# Side-chain swaps in a minibinder against GrpE

The target was the nucleotide exchange factor GrpE from Chitinophagaceae.

Target sequence: MQHTLAIINQVFEIKQKLEQDNLAGKFERNFNRLFSAFEEEGYTCNNPLGERYTDSRSDCTANIVGRESKNMMITQVIKPIIYQKENGALTLIQKGIVIVESK

Starting binder: HEEEEEEEEEREALRIVEALMQKDDDGALLLIIIIINKAIEAAKEGEDEDAIIALILLLLMAIRAYFILRRRRRRRRRRRRRQ

Backbone model:
């Protein structure tokens, strides 16, 4: 499990680097097939970029930049949220590591 | 004929990945991925886009092949235990 999560995290990092350089579209099919293989092993990855962050949210560990407000948004994702599927239920096995900033 | 050559190349790639898996080489695969991820950053500084594209394509295909073969190995082990 630990090596599997580390592999998924590295793939996620590579995808983010390619998105920053506008190259991710060239590999869209390759990434889709790869994440499908992860799902066949029971791993679902969620990228919470652009989502609202609140204290009631338990799927992320947040690093706050700047002043706090009621309207905190996830502006960077260091690690994705990872679930494992067992008996039709998703179990959180890795919290996202994110940076949050006020809107 | 081109289909036969492509199928043979795919079979050879799967044999290589399967050999790595027989040695329980999750750690070796992870190390390769980390090295290539760092090489992507270095290639961006050198602006060698063609090398980056080739490395990423090879890497994505190898990781997928690794997970497919790992899943096949688990299915074979389950069948032997039922026997």
């Amino acid at each position: 499990m630990q090596h599997t999560l580390a592999i998924i995290n590295q793939v996620f990092e590579i995808k983010q680097k390619l998105e920053q350089d506008n190259l991710a579209g060239k590999f869209e099919r390759n990434f889709n097939r790869l994440f499908s293989a992860f799902e066949e092993e029971g791993y679902t990855c969620n990228n919470p970029l652009g989502e609202r962050y609140t204290d009631s949210r338990s799927d992320c560990t947040a690093n706050i930049v700047g002043r706090e407000s009621k309207n905190m948004m996830i502006t960077q994702v260091i690690k994705p949220i990872i679930y494992q599927k067992e008996n039709g239920a998703l179990t959180l096995i890795q919290k996202g590591i994110v940076i949050v900033e006020s809107k | 004929h081109e289909e036969e050559e492509e199928e043979e190349e795919e079979r050879e790639a799967l044999r290589i990945v399967e050999a790595l898996m027989q040695k329980d080489d999750d750690g070796a695969l992870l190390l390769i991925i980390i090295i290539i991820n760092k090489a992507i950053e270095a290639a961006k500084e050198g602006e060698d886009e063609d090398a980056i594209i080739a490395l990423i394509l090879l890497l994505l295909m190898a990781i997928r092949a690794y997970f497919i073969l790992r899943r096949r190995r688990r299915r074979r082990r389950r069948r032997r235990r039922r026997q």

All structures and effects on binding were computational predictions, with nothing measured by experiment.

## 1. Mutant L60F

Leu60, in binder helix 3, rested against target Phe27, Asn30 and Phe31. Per the model, L60F probably impaired recognition of the target. The new ring exchanged those partners for target Leu34, suggesting that it fitted poorly into leucine's space. The starting design remained the incumbent, the best so far.

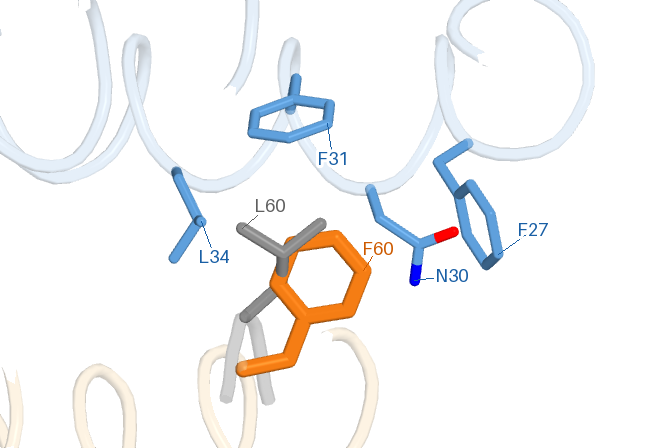
L60F with target Phe27, Asn30, Phe31 and Leu34, showing the old side chain in gray, the new one in orange and target residues in blue. Dashes in these pictures mark polar contacts in a single prediction; the text counts only contacts that most of the models share.

## 2. Mutant E41K

Binder Glu41, in helix 2, formed a salt bridge with target Lys17. The E41K swap reduced predicted affinity and was discarded. The new lysine found no lasting partner and the binder shifted, plausibly because an attraction had become a repulsion between positive charges.

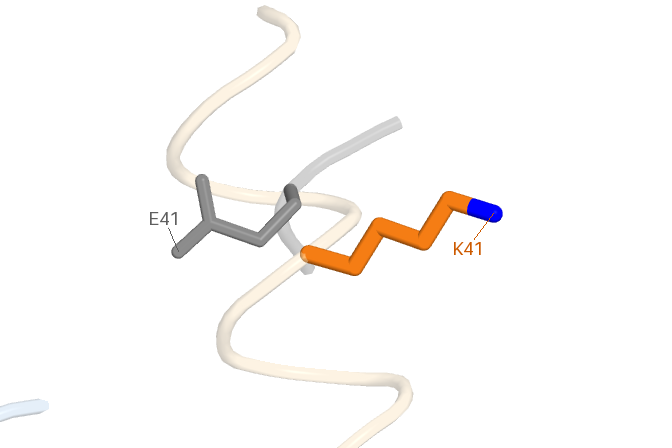
E41K, with the old binder overlaid on the new pose and no target residue near enough to draw.

## 3. Mutant R70H/R74K

Arg70 and Arg74, in binder helix 3, both formed salt bridges with target Glu41, and Arg70 also hydrogen-bonded to target Thr4. In the double mutant, modelled binding was weaker than in the incumbent. Lys74 preserved its bridge, whereas His70 made no persistent contact. Because the swaps came together, neither could be blamed alone, and both were dropped.

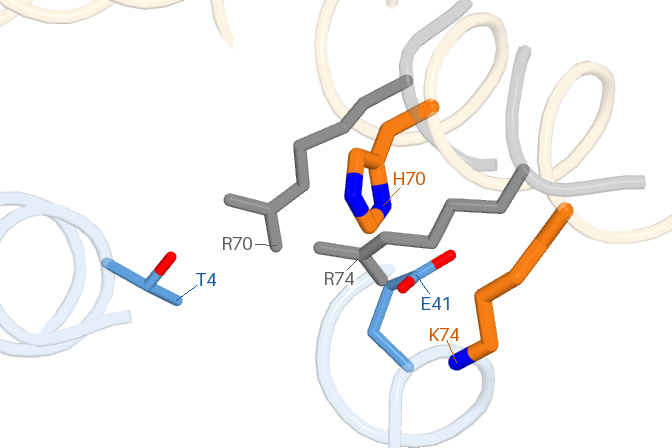
R70H and R74K with target Thr4 and Glu41.

## 4. Mutant R70L

Binder Arg70, the partner of target Thr4 and Glu41, was next replaced alone. Per the model, R70L probably left recognition intact, and the incumbent stayed. Leu70 only grazed target Glu41, while binder Glu10 gained a salt bridge to target Arg33. Either the arginine's bonds were dispensable or gains elsewhere offset their loss.

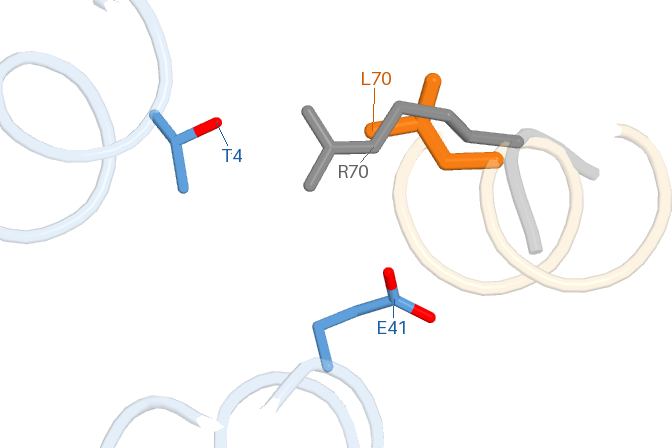
R70L with target Thr4 and Glu41.

## 5. Mutant D26G/I40Q

In binder helix 2, Asp26 lay against target His3, and Ile40 against target Ile14. The paired swaps enhanced predicted affinity, making this mutant the incumbent. Gly26 merely brushed target His3 and Ile7, Gln40 leaned on target Lys17, and binder Leu57 reached target Phe27. A polar amide may have suited the lysine's surroundings, but neither swap was tested separately.

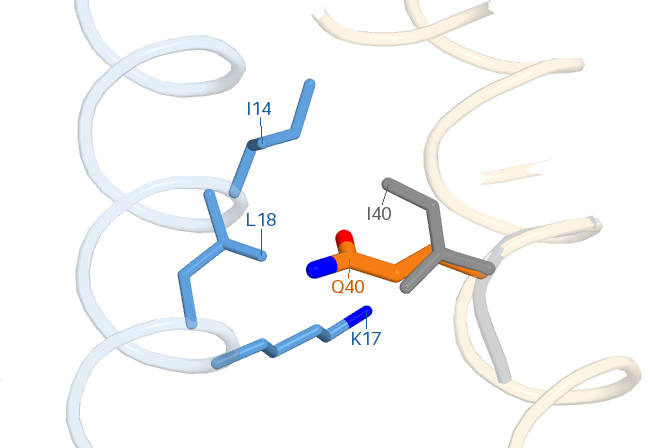
I40Q with target Ile14, Lys17 and Leu18.

## 6. Mutant E49L

Glu49, in binder helix 3, made only glancing contact with target Leu23. In the E49L mutant, computed binding was weaker than in the incumbent, so glutamate stayed. Leu49 engaged that target leucine no better. Farther away, binder Leu30 and Ile33 lost target Ile7 while other contacts formed, changes that offered no clear explanation.

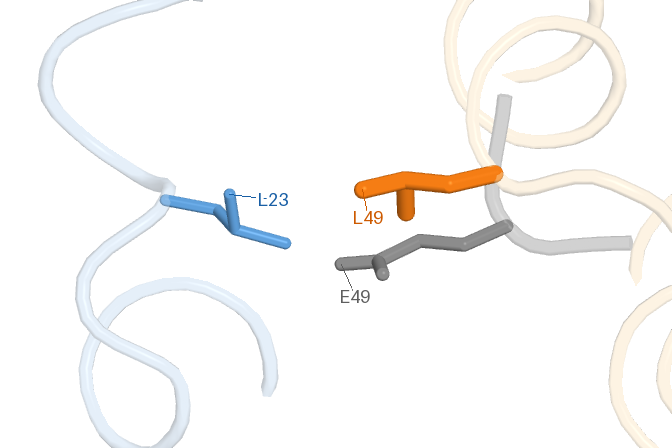
E49L with target Leu23.

## 7. Mutant A43I

Ala43, in binder helix 2, had no stable partner on the target. Per the model, A43I probably enhanced recognition greatly, and the swap joined the incumbent. Ile43 packed against target Lys17, and binder Leu29 and Ile36 met target His3 and Gln10, although binder Leu30 and Ile33 lost target Ile7. The larger side chain likely reached the hydrocarbon stem of the lysine across a gap that alanine could not span.

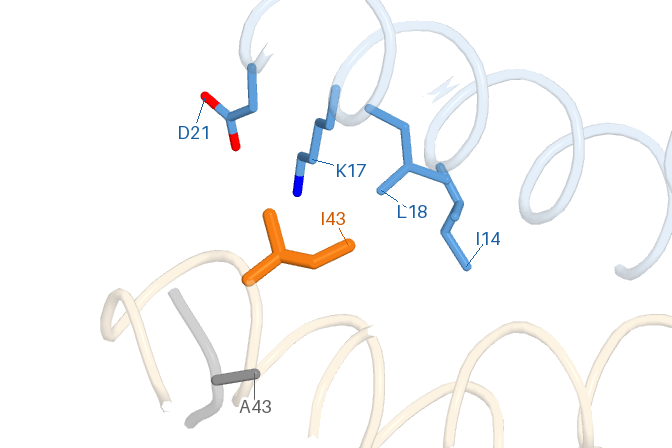
A43I with target Ile14, Lys17, Leu18 and Asp21, with the old binder overlaid on the new pose.

## 8. Mutant L60F with Ile43 present

Binder Leu60 still sat against target Phe27, Asn30 and Phe31. Here L60F sharply reduced predicted affinity and was rejected. Phe60 lay against target Arg33 and Leu34 instead, and binder Ile53 and Leu57 lost target Lys26 and Phe27, respectively. The bulky ring apparently disturbed neighbouring helical turns too.

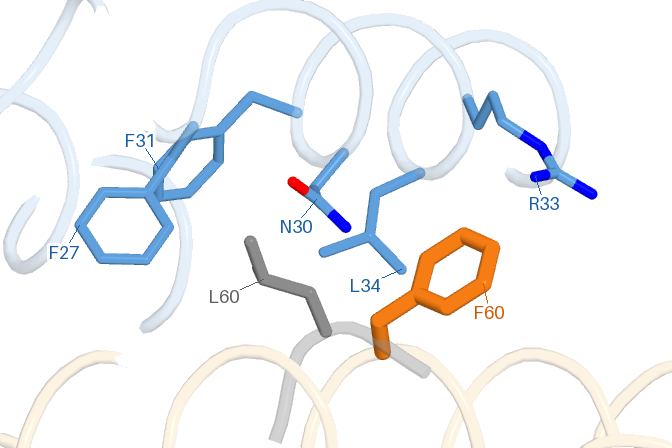
L60F with target Phe27, Asn30, Phe31, Arg33 and Leu34.

## 9. Mutant M21E

Met21, in binder helix 1, made no sustained target contact. In the M21E mutant, predicted binding was far weaker than in the incumbent, which was retained. Glu21 also lacked a partner, but binder Glu10 lost its salt bridge to target Arg29, and binder Arg71 lost its hold on target Glu41. The effect was presumably indirect, perhaps because a charge unsettled packing among the binder's own helices.

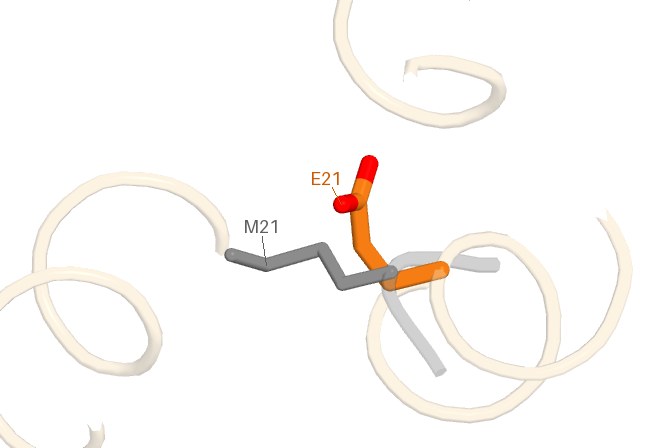
M21E, with no target residue near enough to draw.

## 10. Mutant L60F/R70L

Binder Leu60 touched target Phe27, Asn30 and Phe31, while binder Arg70 bonded to target Thr4 and Glu41. Per the model, swapping both probably impaired recognition, and neither change was kept. Phe60 again met target Arg33 and Leu34, and Leu70 had no regular partner. The earlier single swaps pointed to phenylalanine as the likelier cause.

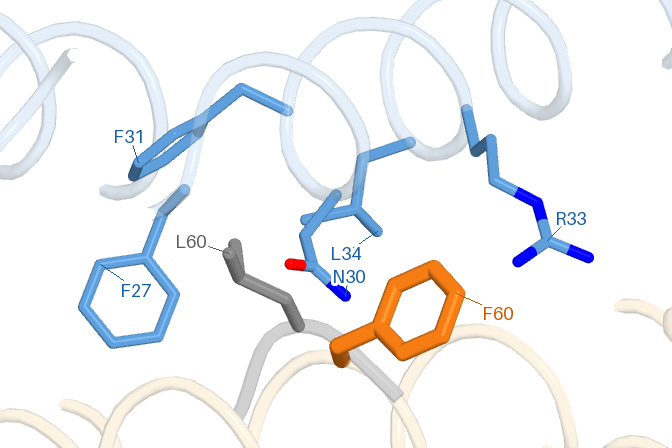
L60F with target Phe27, Asn30, Phe31, Arg33 and Leu34.

## 11. Mutant I33F

Ile33, in binder helix 2, had originally touched target Ile7 and Gln10 but had no consistent contact in the incumbent. The I33F swap enhanced predicted affinity and was carried forward. Phe33 settled against target Ala6 and Ile7, and binder Gln40 gained a hydrogen bond to target Glu13. The ring's longer reach probably recovered a hydrophobic patch that isoleucine no longer covered.

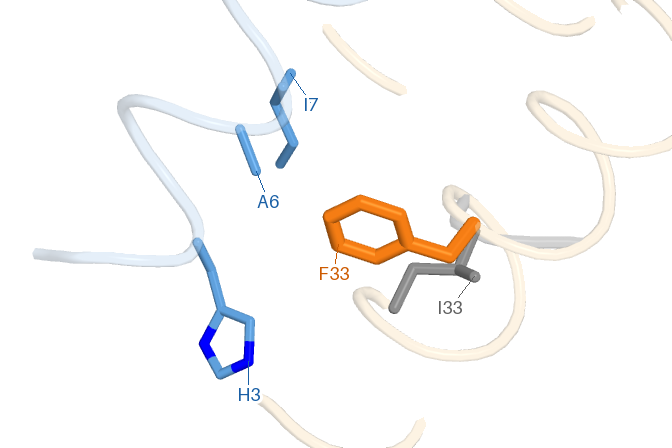
I33F with target His3, Ala6 and Ile7.

## 12. Mutant E6I

Glu6, in binder helix 1, formed a salt bridge with target Arg29. In the E6I mutant, modelled binding was about as strong as in the incumbent, which kept its place. Ile6 only skimmed target Arg33. The lost bridge seemed to contribute little, as is common for charge pairs exposed to water.

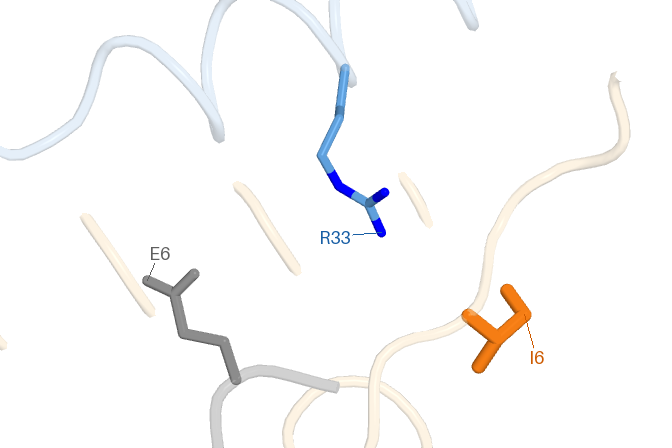
E6I with target Arg33, with the old binder overlaid on the new pose.

## 13. Mutant L60F with Phe33 present

Binder Leu60 had kept its contacts with target Phe27, Asn30 and Phe31. Per the model, L60F probably impaired recognition severely, and leucine stayed. The ring once more lay on target Arg33 and Leu34, while binder Ile63 lost target Phe38 and binder Arg64 lost target Arg33. The recurring displacement suggested a mismatch of shape, since both side chains were hydrophobic.

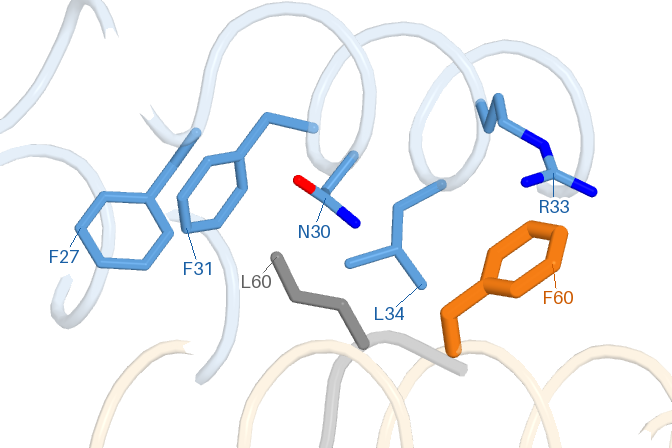
L60F with target Phe27, Asn30, Phe31, Arg33 and Leu34.

## 14. Mutant E49K

Binder Glu49 by now packed against target Leu23. The E49K swap was roughly neutral for predicted affinity and was not adopted. Lys49 held no steady contact. Tolerance of a reversed charge argued that the earlier E49L penalty had not come simply from losing the acid.

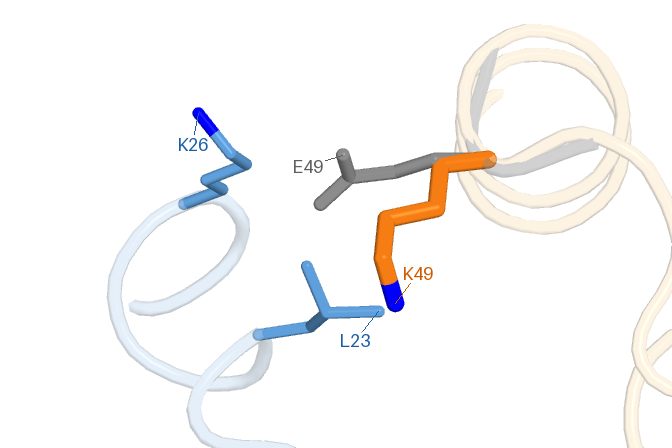
E49K with target Leu23 and Lys26.

## 15. Mutant I52L

Ile52, in binder helix 3, scarcely reached target Leu18. In the I52L mutant, computed binding about matched that of the incumbent, which stood. Leu52 lightly brushed target Leu18 and Leu23, so exchanging these similar side chains probably altered little packing.

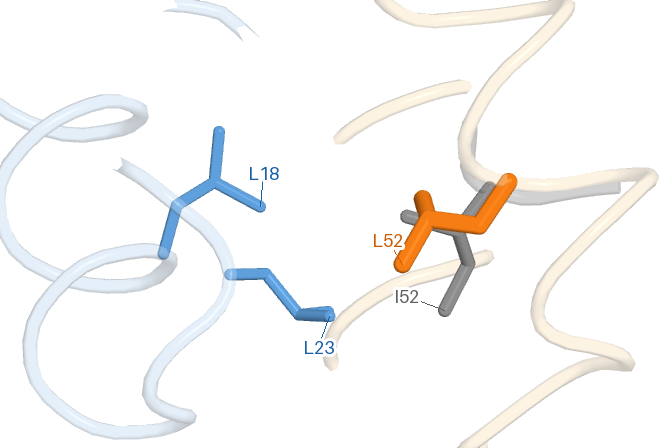
I52L with target Leu18 and Leu23.

## 16. Mutant E9Q

Glu9, in binder helix 1, had no lasting target contact. Per the model, E9Q probably left recognition intact, and the incumbent was unchanged. Gln9 was equally unengaged, suggesting that this charge mattered little to the interface.

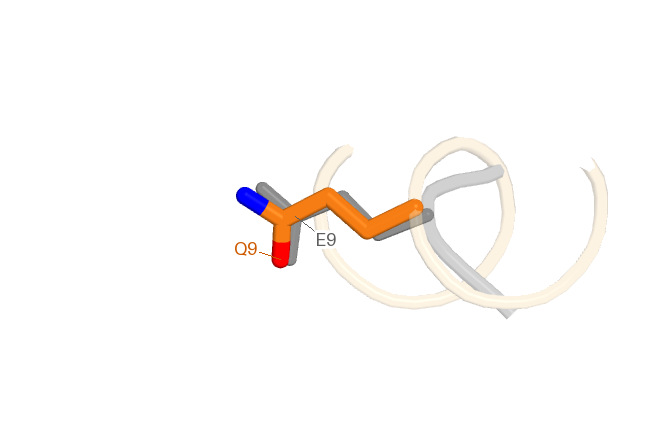
E9Q, with no target residue near enough to draw.

## The resulting design and its lessons

The best design carried D26G, I40Q, A43I and I33F, and its confidently predicted interface was rated far above that of the starting binder.

Final binder: HEEEEEEEEEREALRIVEALMQKDDGGALLLIFIIINKAQEAIKEGEDEDAIIALILLLLMAIRAYFILRRRRRRRRRRRRRQ

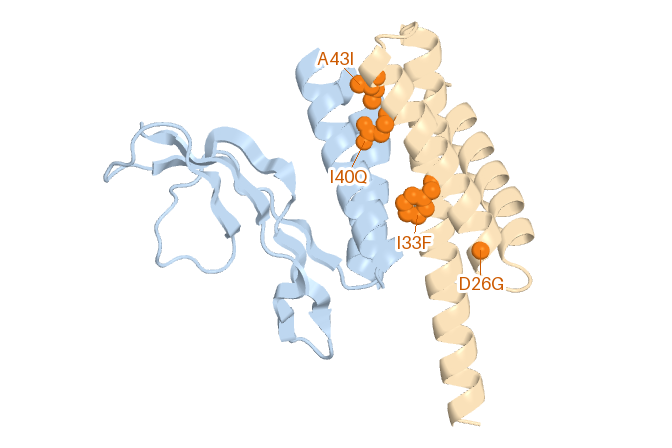
The whole final complex, with the target in pale blue, the binder in pale orange and side chains that differ from the start as orange spheres.

The predictions favored a hydrophobic face built from binder helices 2 and 3. On helix 3, Ile53, Ile56, Leu57 and Leu60 gathered around target Phe27, while Ile63 and Phe67 covered target Ile7 and Phe38. Of these, only position 60 was varied, and leucine was preferred to phenylalanine in every background. On helix 2, the favored side chains had extra reach: isoleucine at 43 against target Lys17 and, with that in place, an aromatic ring at 33 against target Ala6 and Ile7.

Polar groups completed the modelled interface. Binder Gln40 hydrogen-bonded to target Gln10, Glu13 and Lys17, although its benefit was never separated from that of Gly26. Binder Glu6 and Glu10 faced target arginines, and binder Arg70, Arg71 and Arg74 faced the acidic target pair Glu40 and Glu41. The bridges from positions 6 and 70 could each be lost at little predicted cost.

The predictions argued against phenylalanine at binder position 60, glutamate in place of Met21, lysine at 41, leucine at 49, and R70H combined with R74K. Overall, they favored adding hydrophobic bulk where a helix 2 side chain fell short of the target, while preserving the existing fit around target Phe27.